Minibinder design against a Bernardetia thioesterase domain-containing protein

The target is a thioesterase domain-containing protein from Bernardetia, possibly a single domain of it. Its site combines a methionine-rich helix and loop near the N terminus, part of a central helix, and a tryptophan-bearing loop near the C terminus.

Target sequence: MNPILAMMKSQEGKKMGAMNPPLSAWLDGRLISASEGELEMEYQVREEMTNPVAILHGGVHAAIMDDLIGMSCFSLALPQVYLSINLTVDFLGQAKVGDKIIAKTILVRKGKTIINFSAEIHHAETGKLISRATSNLVNSGMQSAWAKEEE

Starting 69-residue minibinder: SKEREELEEEMLKFIKENMPEEVVDAFIEGVKSGKISQDLMLEIFEAAEEKGDEEMAEAVMKYAYLLAR

The predicted pose of the binder on its target:
Amino acid sequence: MNPILAMMKSQEGKKMGAMNPPLSAWLDGRLISASEGELEMEYQVREEMTNPVAILHGGVHAAIMDDLIGMSCFSLALPQVYLSINLTVDFLGQAKVGDKIIAKTILVRKGKTIINFSAEIHHAETGKLISRATSNLVNSGMQSAWAKEEE
Amino acid sequence: SKEREELEEEMLKFIKENMPEEVVDAFIEGVKSGKISQDLMLEIFEAAEEKGDEEMAEAVMKYAYLLAR
């Protein structure tokens, strides 16, 4: 188990808003489970997250999945910086104020140049799929500030 | 960078008060060189959890995420 994943797993059940404080704090998600490249996070739909008809805003679906994909990439403990080059979102169902929703990422492929993730959001009570996303992260060629443990 | 520097100051204070001098030296060197070991971050994180310092554990995780980006 890499050290980053070890820290994340110890935080299961806890709020993860501190990780990316403007956005993550506003989303206020609770970590349900963590594995390499695959996270599960619970959110509560708040009034400020909804559109004029009181339904979870499309932009907030996207923000949730993008933020979680970033954390999922972090769980891989990679020595190089990867940058998001796209996020494609399908809006498939609705959530309203007071609903709990579960976002989950799937590591589809970890390539040398491109890492592909998918993500889904389900309504917690009913299990219905309400949105899904795909994203590609490209190896920037820049080394992160992580010292490699070994050659 | 201002946020990163503030976290580094907070963490160094914790490390000096709660951990061996070799960890203090390793952290100072890591900050100075701009390269910090993942194992060192985990060690500091675990020390914070052992002391029940949830704010420091969060600070370490946040700092680790900043280093990855």

All structures and binding effects here are computational predictions, not experimental measurements.

The binder's third helix initially lies along target residues Pro3 to Gln11. Its fourth helix meets the target's loop around Met19, as well as Phe74 and Trp146.

Trial 1 changes binder Ile36 to Val and Gln38 to Leu, and computed binding goes up. Val36 loses the loop's backbone hydrogen bonds to target Ala145 and Ala147. Leu38 gives up a hydrogen bond to the target Ala77 backbone but stays against Pro3, Ile4 and Trp146, nonpolar neighbours that plausibly suit leucine. Neither mutation is tested alone, and both enter the running best.

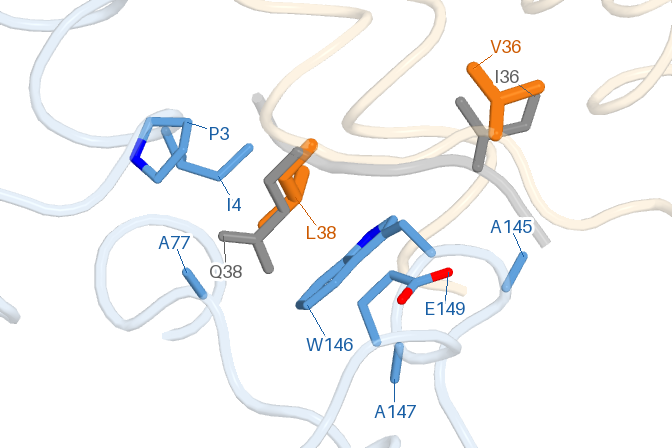
Gln38 to Leu and Ile36 to Val, old side chains gray and new ones orange, with target residues including Pro3, Ile4 and Trp146 in blue. Dashes in these pictures mark polar contacts in a single prediction; the text counts only contacts that most of the models share.

Trial 2, with Leu38 to Trp, Glu49 to Leu and Tyr65 to Ser, is predicted to bind far worse. No reliable pose emerges. Leucine cannot make Glu49's hydrogen bond to target Ser10, and serine probably cannot replace the tyrosine ring against target Met19, Asn20, Gly70 and Phe74.

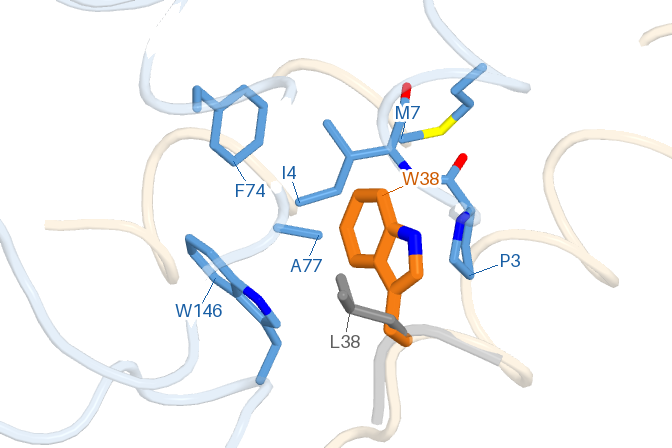
Leu38 to Trp, with target Pro3, Ile4 and Trp146.

In trial 3, Ser33 to Lys, Phe45 to Ser and Met61 to Leu are predicted to diminish binding. Position 33 has no stable contact either way. Ser45 keeps target Met7 but no longer reaches Ser10 or Gln11, while Leu61 trades target Gln11 and Met16 for Phe74. Losing the broad phenyl ring is a plausible cost.

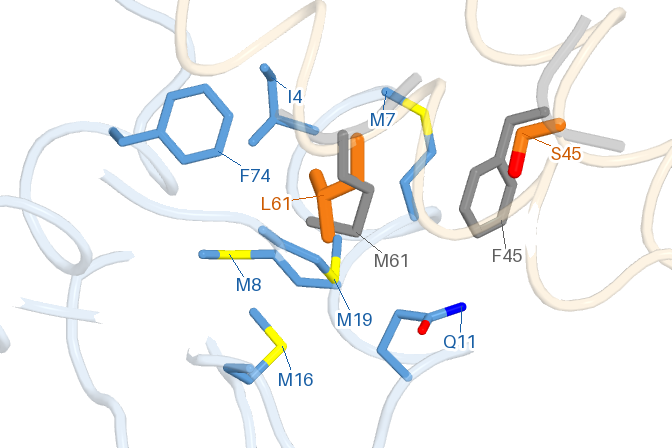
Met61 to Leu and Phe45 to Ser, with target Met7, Gln11 and Phe74.

Trial 4 pairs Glu6 to Arg with Tyr65 to Arg, and computed binding goes down. Position 6 stays off the interface. Arg65 forms a salt bridge with target Asp67 and a hydrogen bond to Asn20, keeping Phe74 but leaving Met19 and Gly70. The polar gains apparently do not repay the lost ring packing.

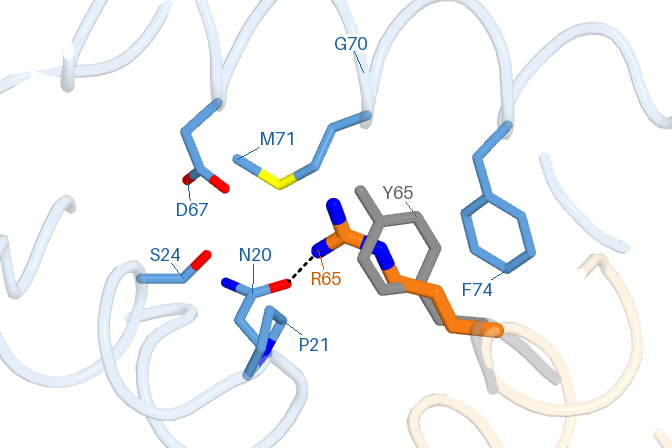
Tyr65 to Arg, with target Asn20, Asp67 and Phe74.

With Glu3 to Asp and Ala64 to Asp in trial 5, computed binding falls sharply. The binder cannot be placed with confidence. Glu3 only grazes target Pro21, whereas Ala64 rests on target Phe74, so a charge forced against that ring is the likelier cause.

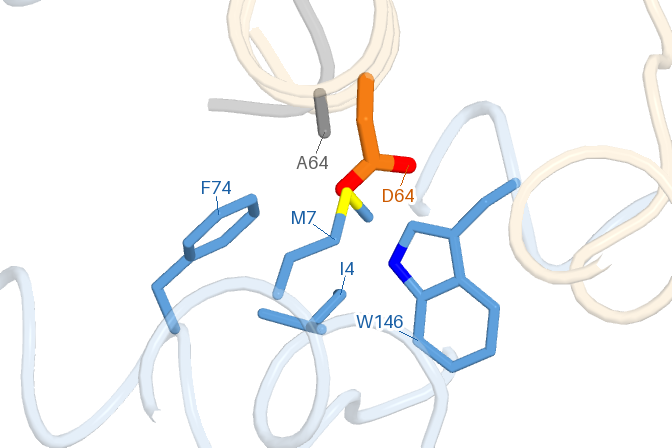
Ala64 to Asp, with target Phe74 and Trp146.

Trial 6 combines Leu42 to Ile, Phe45 to Leu and Glu49 to Ala, and is predicted to bind much worse. Its pose is uncertain. The original residues follow the target's first helix through Pro3, Ala6, Met7, Ser10 and Gln11, and altering them together may loosen that whole edge.

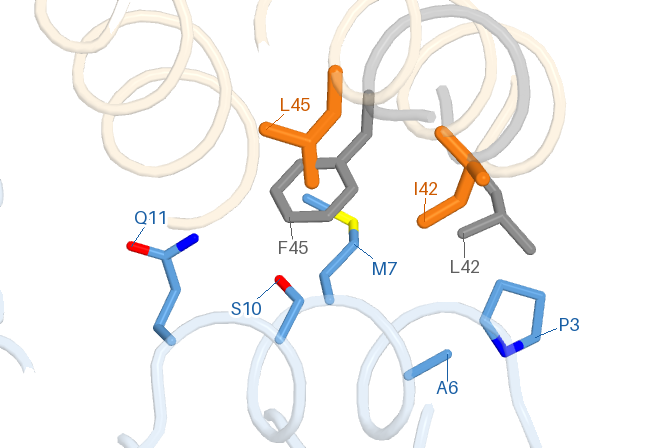
Phe45 to Leu and Leu42 to Ile, with target Pro3, Met7 and Ser10.

Leu42 to Val and Leu67 to Ile, in trial 7, are predicted to diminish binding greatly. Val42 shifts from target Pro3 and Ala6 to Met7. Ile67 retains the backbone hydrogen bond to target Ala145 and the packing against Ala145 and Trp146. Both new side chains branch next to the backbone, which helices tend to disfavor, but the contacts hardly explain so large a loss.

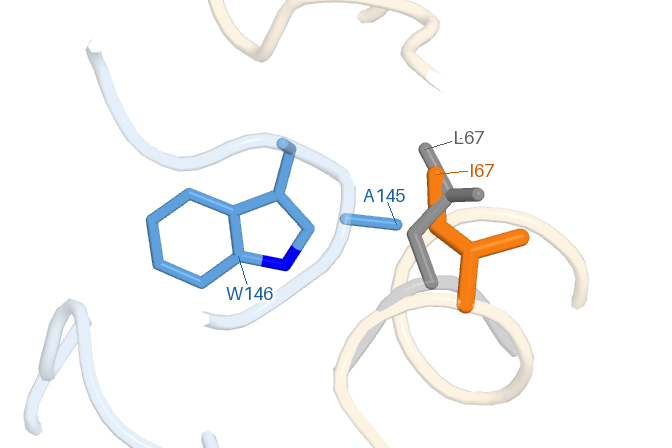
Leu67 to Ile, with target Ala145 and Trp146.

Trial 8 changes Leu42 to Met and Leu67 to Met, and computed binding goes down steeply. Met42 keeps leucine's partners, but Met67 loses target Trp146, and binder Phe45 slips off target Gln11. Flexible methionine may hold these surfaces less firmly than leucine.

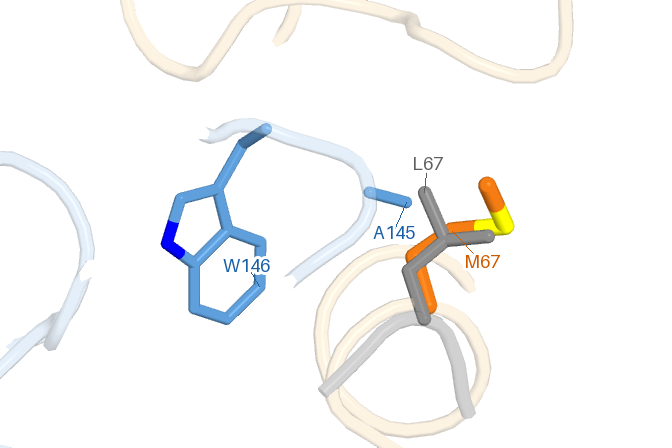
Leu67 to Met, with target Ala145 and Trp146.

Trial 9 brings Glu3 to Asp, Glu58 to Gln and Met61 to Leu, which together are predicted to boost binding. Asp3 makes no lasting contact. Where Glu58 lies against target Ala18, Gln58 hydrogen bonds to Gln11 and the Lys15 backbone, plausibly because an amide can donate hydrogen bonds and a carboxylate cannot. Leu61 again exchanges target Gln11 and Met16 for Phe74, keeping Met7, Met8 and Met19. Its presence here suggests that Ser45 is the liability in trial 3. All three mutations join the running best.

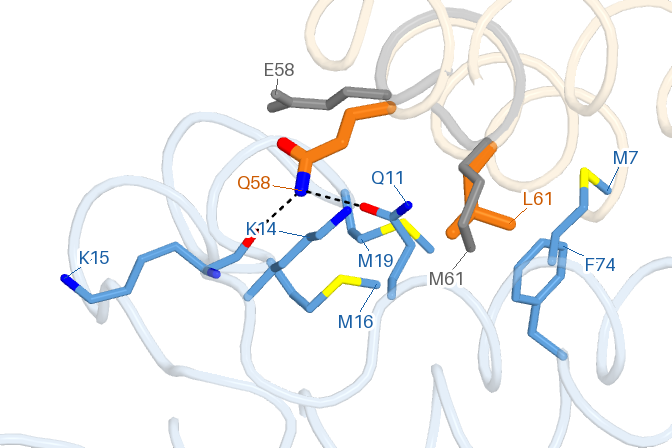
Met61 to Leu and Glu58 to Gln, with target Gln11, Lys15, Met19 and Phe74.

Trial 10, with Leu61 to Ala and Leu67 to Thr, is predicted to bind far worse. No dependable complex results. Alanine probably leaves a gap among the target's methionines, and threonine offers less nonpolar surface to target Trp146.

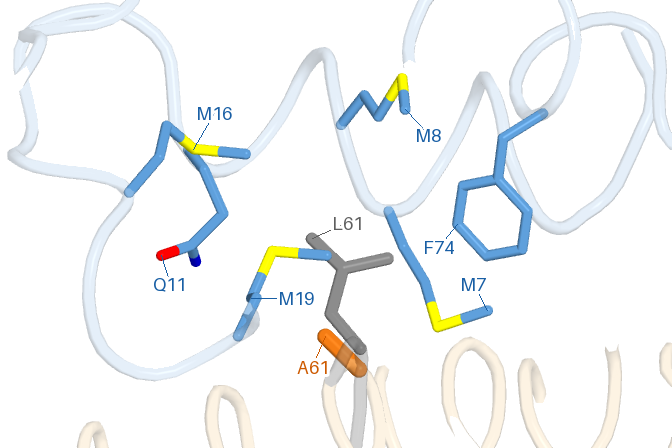
Leu61 to Ala, with target Met7, Met8, Met19 and Phe74.

In trial 11, Gly34 to Trp, Glu54 to Arg and Leu67 to Ile send computed binding sharply down. Trp34, like glycine, only brushes target Ala145. Arg54 loses glutamate's salt bridge to target Lys14, as expected of a charge reversal. Ile67 still packs but now lacks the backbone hydrogen bond to target Ala145. Either loss could contribute.

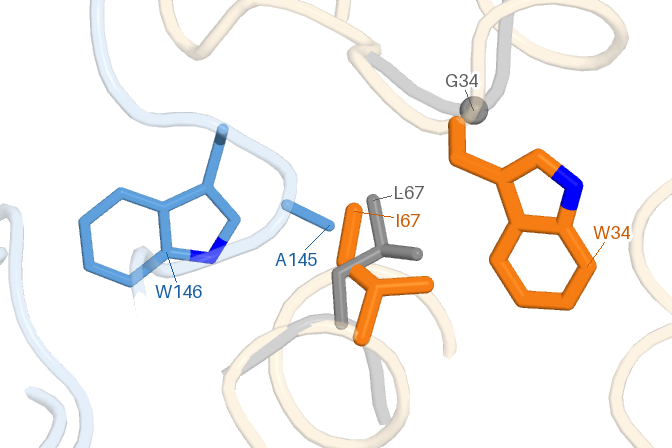
Leu67 to Ile and Gly34 to Trp, with target Ala145 and Trp146.

Trial 12 introduces Leu38 to Phe and Ala64 to Arg, and is predicted to bind much worse. The model settles on no clear pose. A long, charged arginine may not fit where alanine meets target Phe74, though the larger ring at binder position 38 could also interfere.

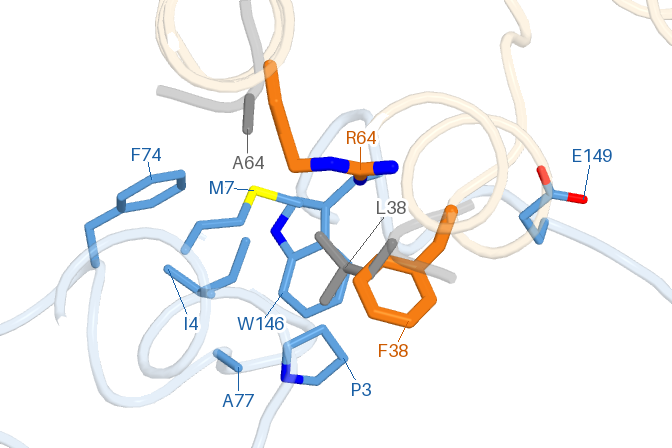
Leu38 to Phe and Ala64 to Arg, with target Ile4, Phe74 and Trp146.

Val36 to Ser, Ala64 to Leu and Leu67 to Val make up trial 13, and computed binding drops heavily. Placement is again unreliable. Since leucine is nonpolar, size as well as charge may matter beside target Phe74, although shortening binder residue 67 is another candidate.

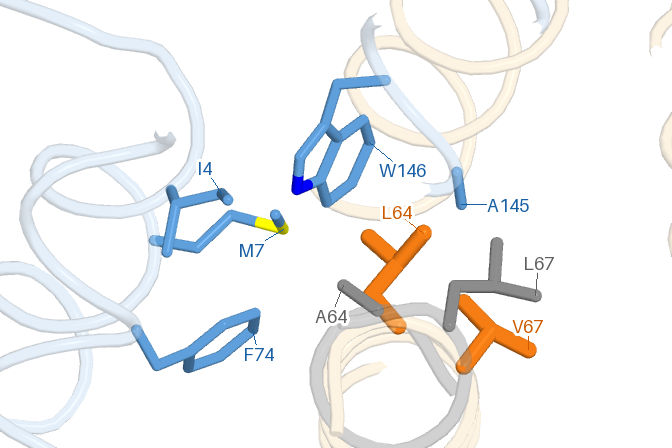
Ala64 to Leu and Leu67 to Val, with target Phe74, Ala145 and Trp146.

Trial 14 changes Glu49 to Gln and Ala68 to Val, and is predicted to bind worse. Gln49 keeps the hydrogen bond to target Ser10 but not Gln11. Val68 still meets target Phe74 and Trp146, while binder Tyr65 moves off target Met19 and Asn20 onto Pro21, perhaps nudged by the added bulk.

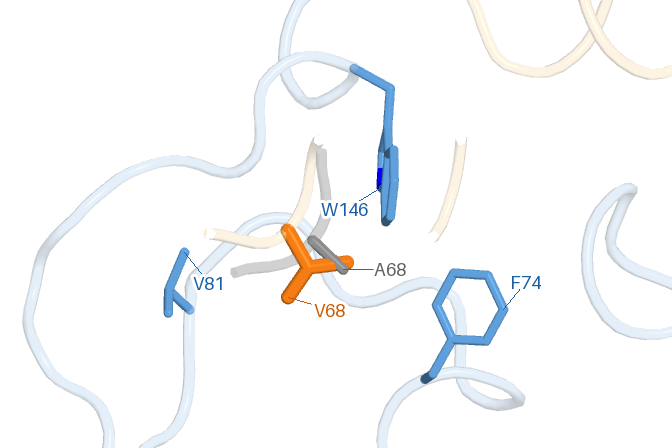
Ala68 to Val, with target Phe74, Val81 and Trp146.

In trial 15, Phe45 to Ser, Ala68 to Ser and Arg69 to Gln are predicted to diminish binding. Ser45 again loses target Ser10 and Gln11. Ser68 keeps alanine's aromatic partners, and Gln69 forfeits the hydrogen bond to target Asn20, only skimming Val81. The result fits a role for the Phe45 ring without isolating it.

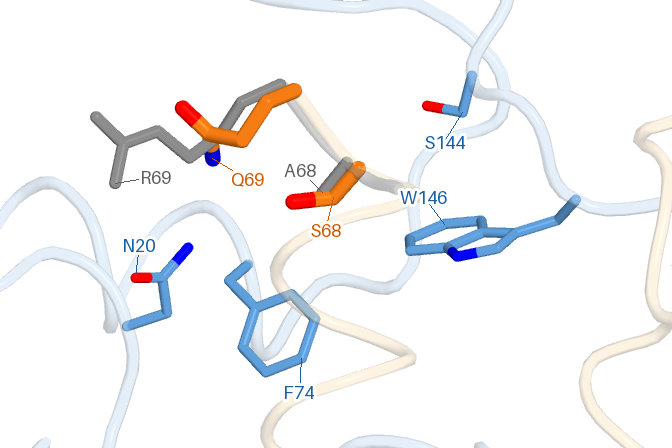
Ala68 to Ser and Arg69 to Gln, with target Asn20, Phe74 and Trp146.

Trial 16 combines Leu38 to Tyr, Lys62 to Phe and Tyr65 to Phe, and computed binding goes down. Tyr38 adds contact with target Ala77 and a hydrogen bond to Trp146, and Phe62 leaves target Ala18 to spread over Met19, Asn20 and Pro21. Phe65 keeps target Phe74 and gains Pro21 but loses Met19, Asn20, Gly70 and Met71, which may outweigh the additions.

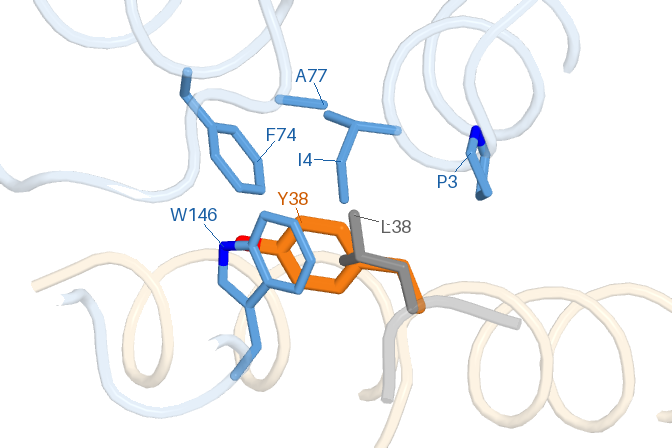
Leu38 to Tyr, with target Pro3, Ile4, Ala77 and Trp146.

The best design overall comes from trial 9 and carries Glu3 to Asp, Ile36 to Val, Gln38 to Leu, Glu58 to Gln and Met61 to Leu. It is predicted to bind better than the start, with a confidently modelled interface.

Final sequence: SKDREELEEEMLKFIKENMPEEVVDAFIEGVKSGKVSLDLMLEIFEAAEEKGDEEMAQAVLKYAYLLAR

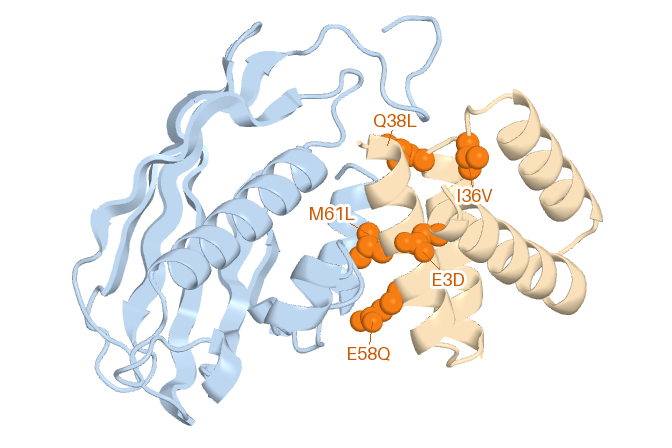
The whole final complex, target pale blue and binder pale orange, with side chains that differ from the start as orange spheres.

The predictions favor a closely fitted nonpolar centre, though combined mutations make each position's preference an inference. They favor leucine at binder position 38 against target Pro3, Ile4 and Trp146, at 61 among the target's methionines and Phe74, and at 42 and 67 beside target Pro3 and Trp146 respectively. The binder's rings are best kept as Phe45, along the target's first helix, and Tyr65, between its Met19 loop and central helix. Small alanines suit binder positions 64 and 68, facing target Phe74.

Around this centre, the predictions favor polar links from binder Glu49 to target Ser10 and Gln11, Glu54 to target Lys14, Gln58 to target Gln11 and the Lys15 backbone, and Arg69 to target Asn20. They argue against bulk or charge at 64, aromatic rings at 38, small residues at 45 or 61, a positive charge at 54, and the tested replacements for Leu42, Tyr65 and Leu67, even those that look conservative.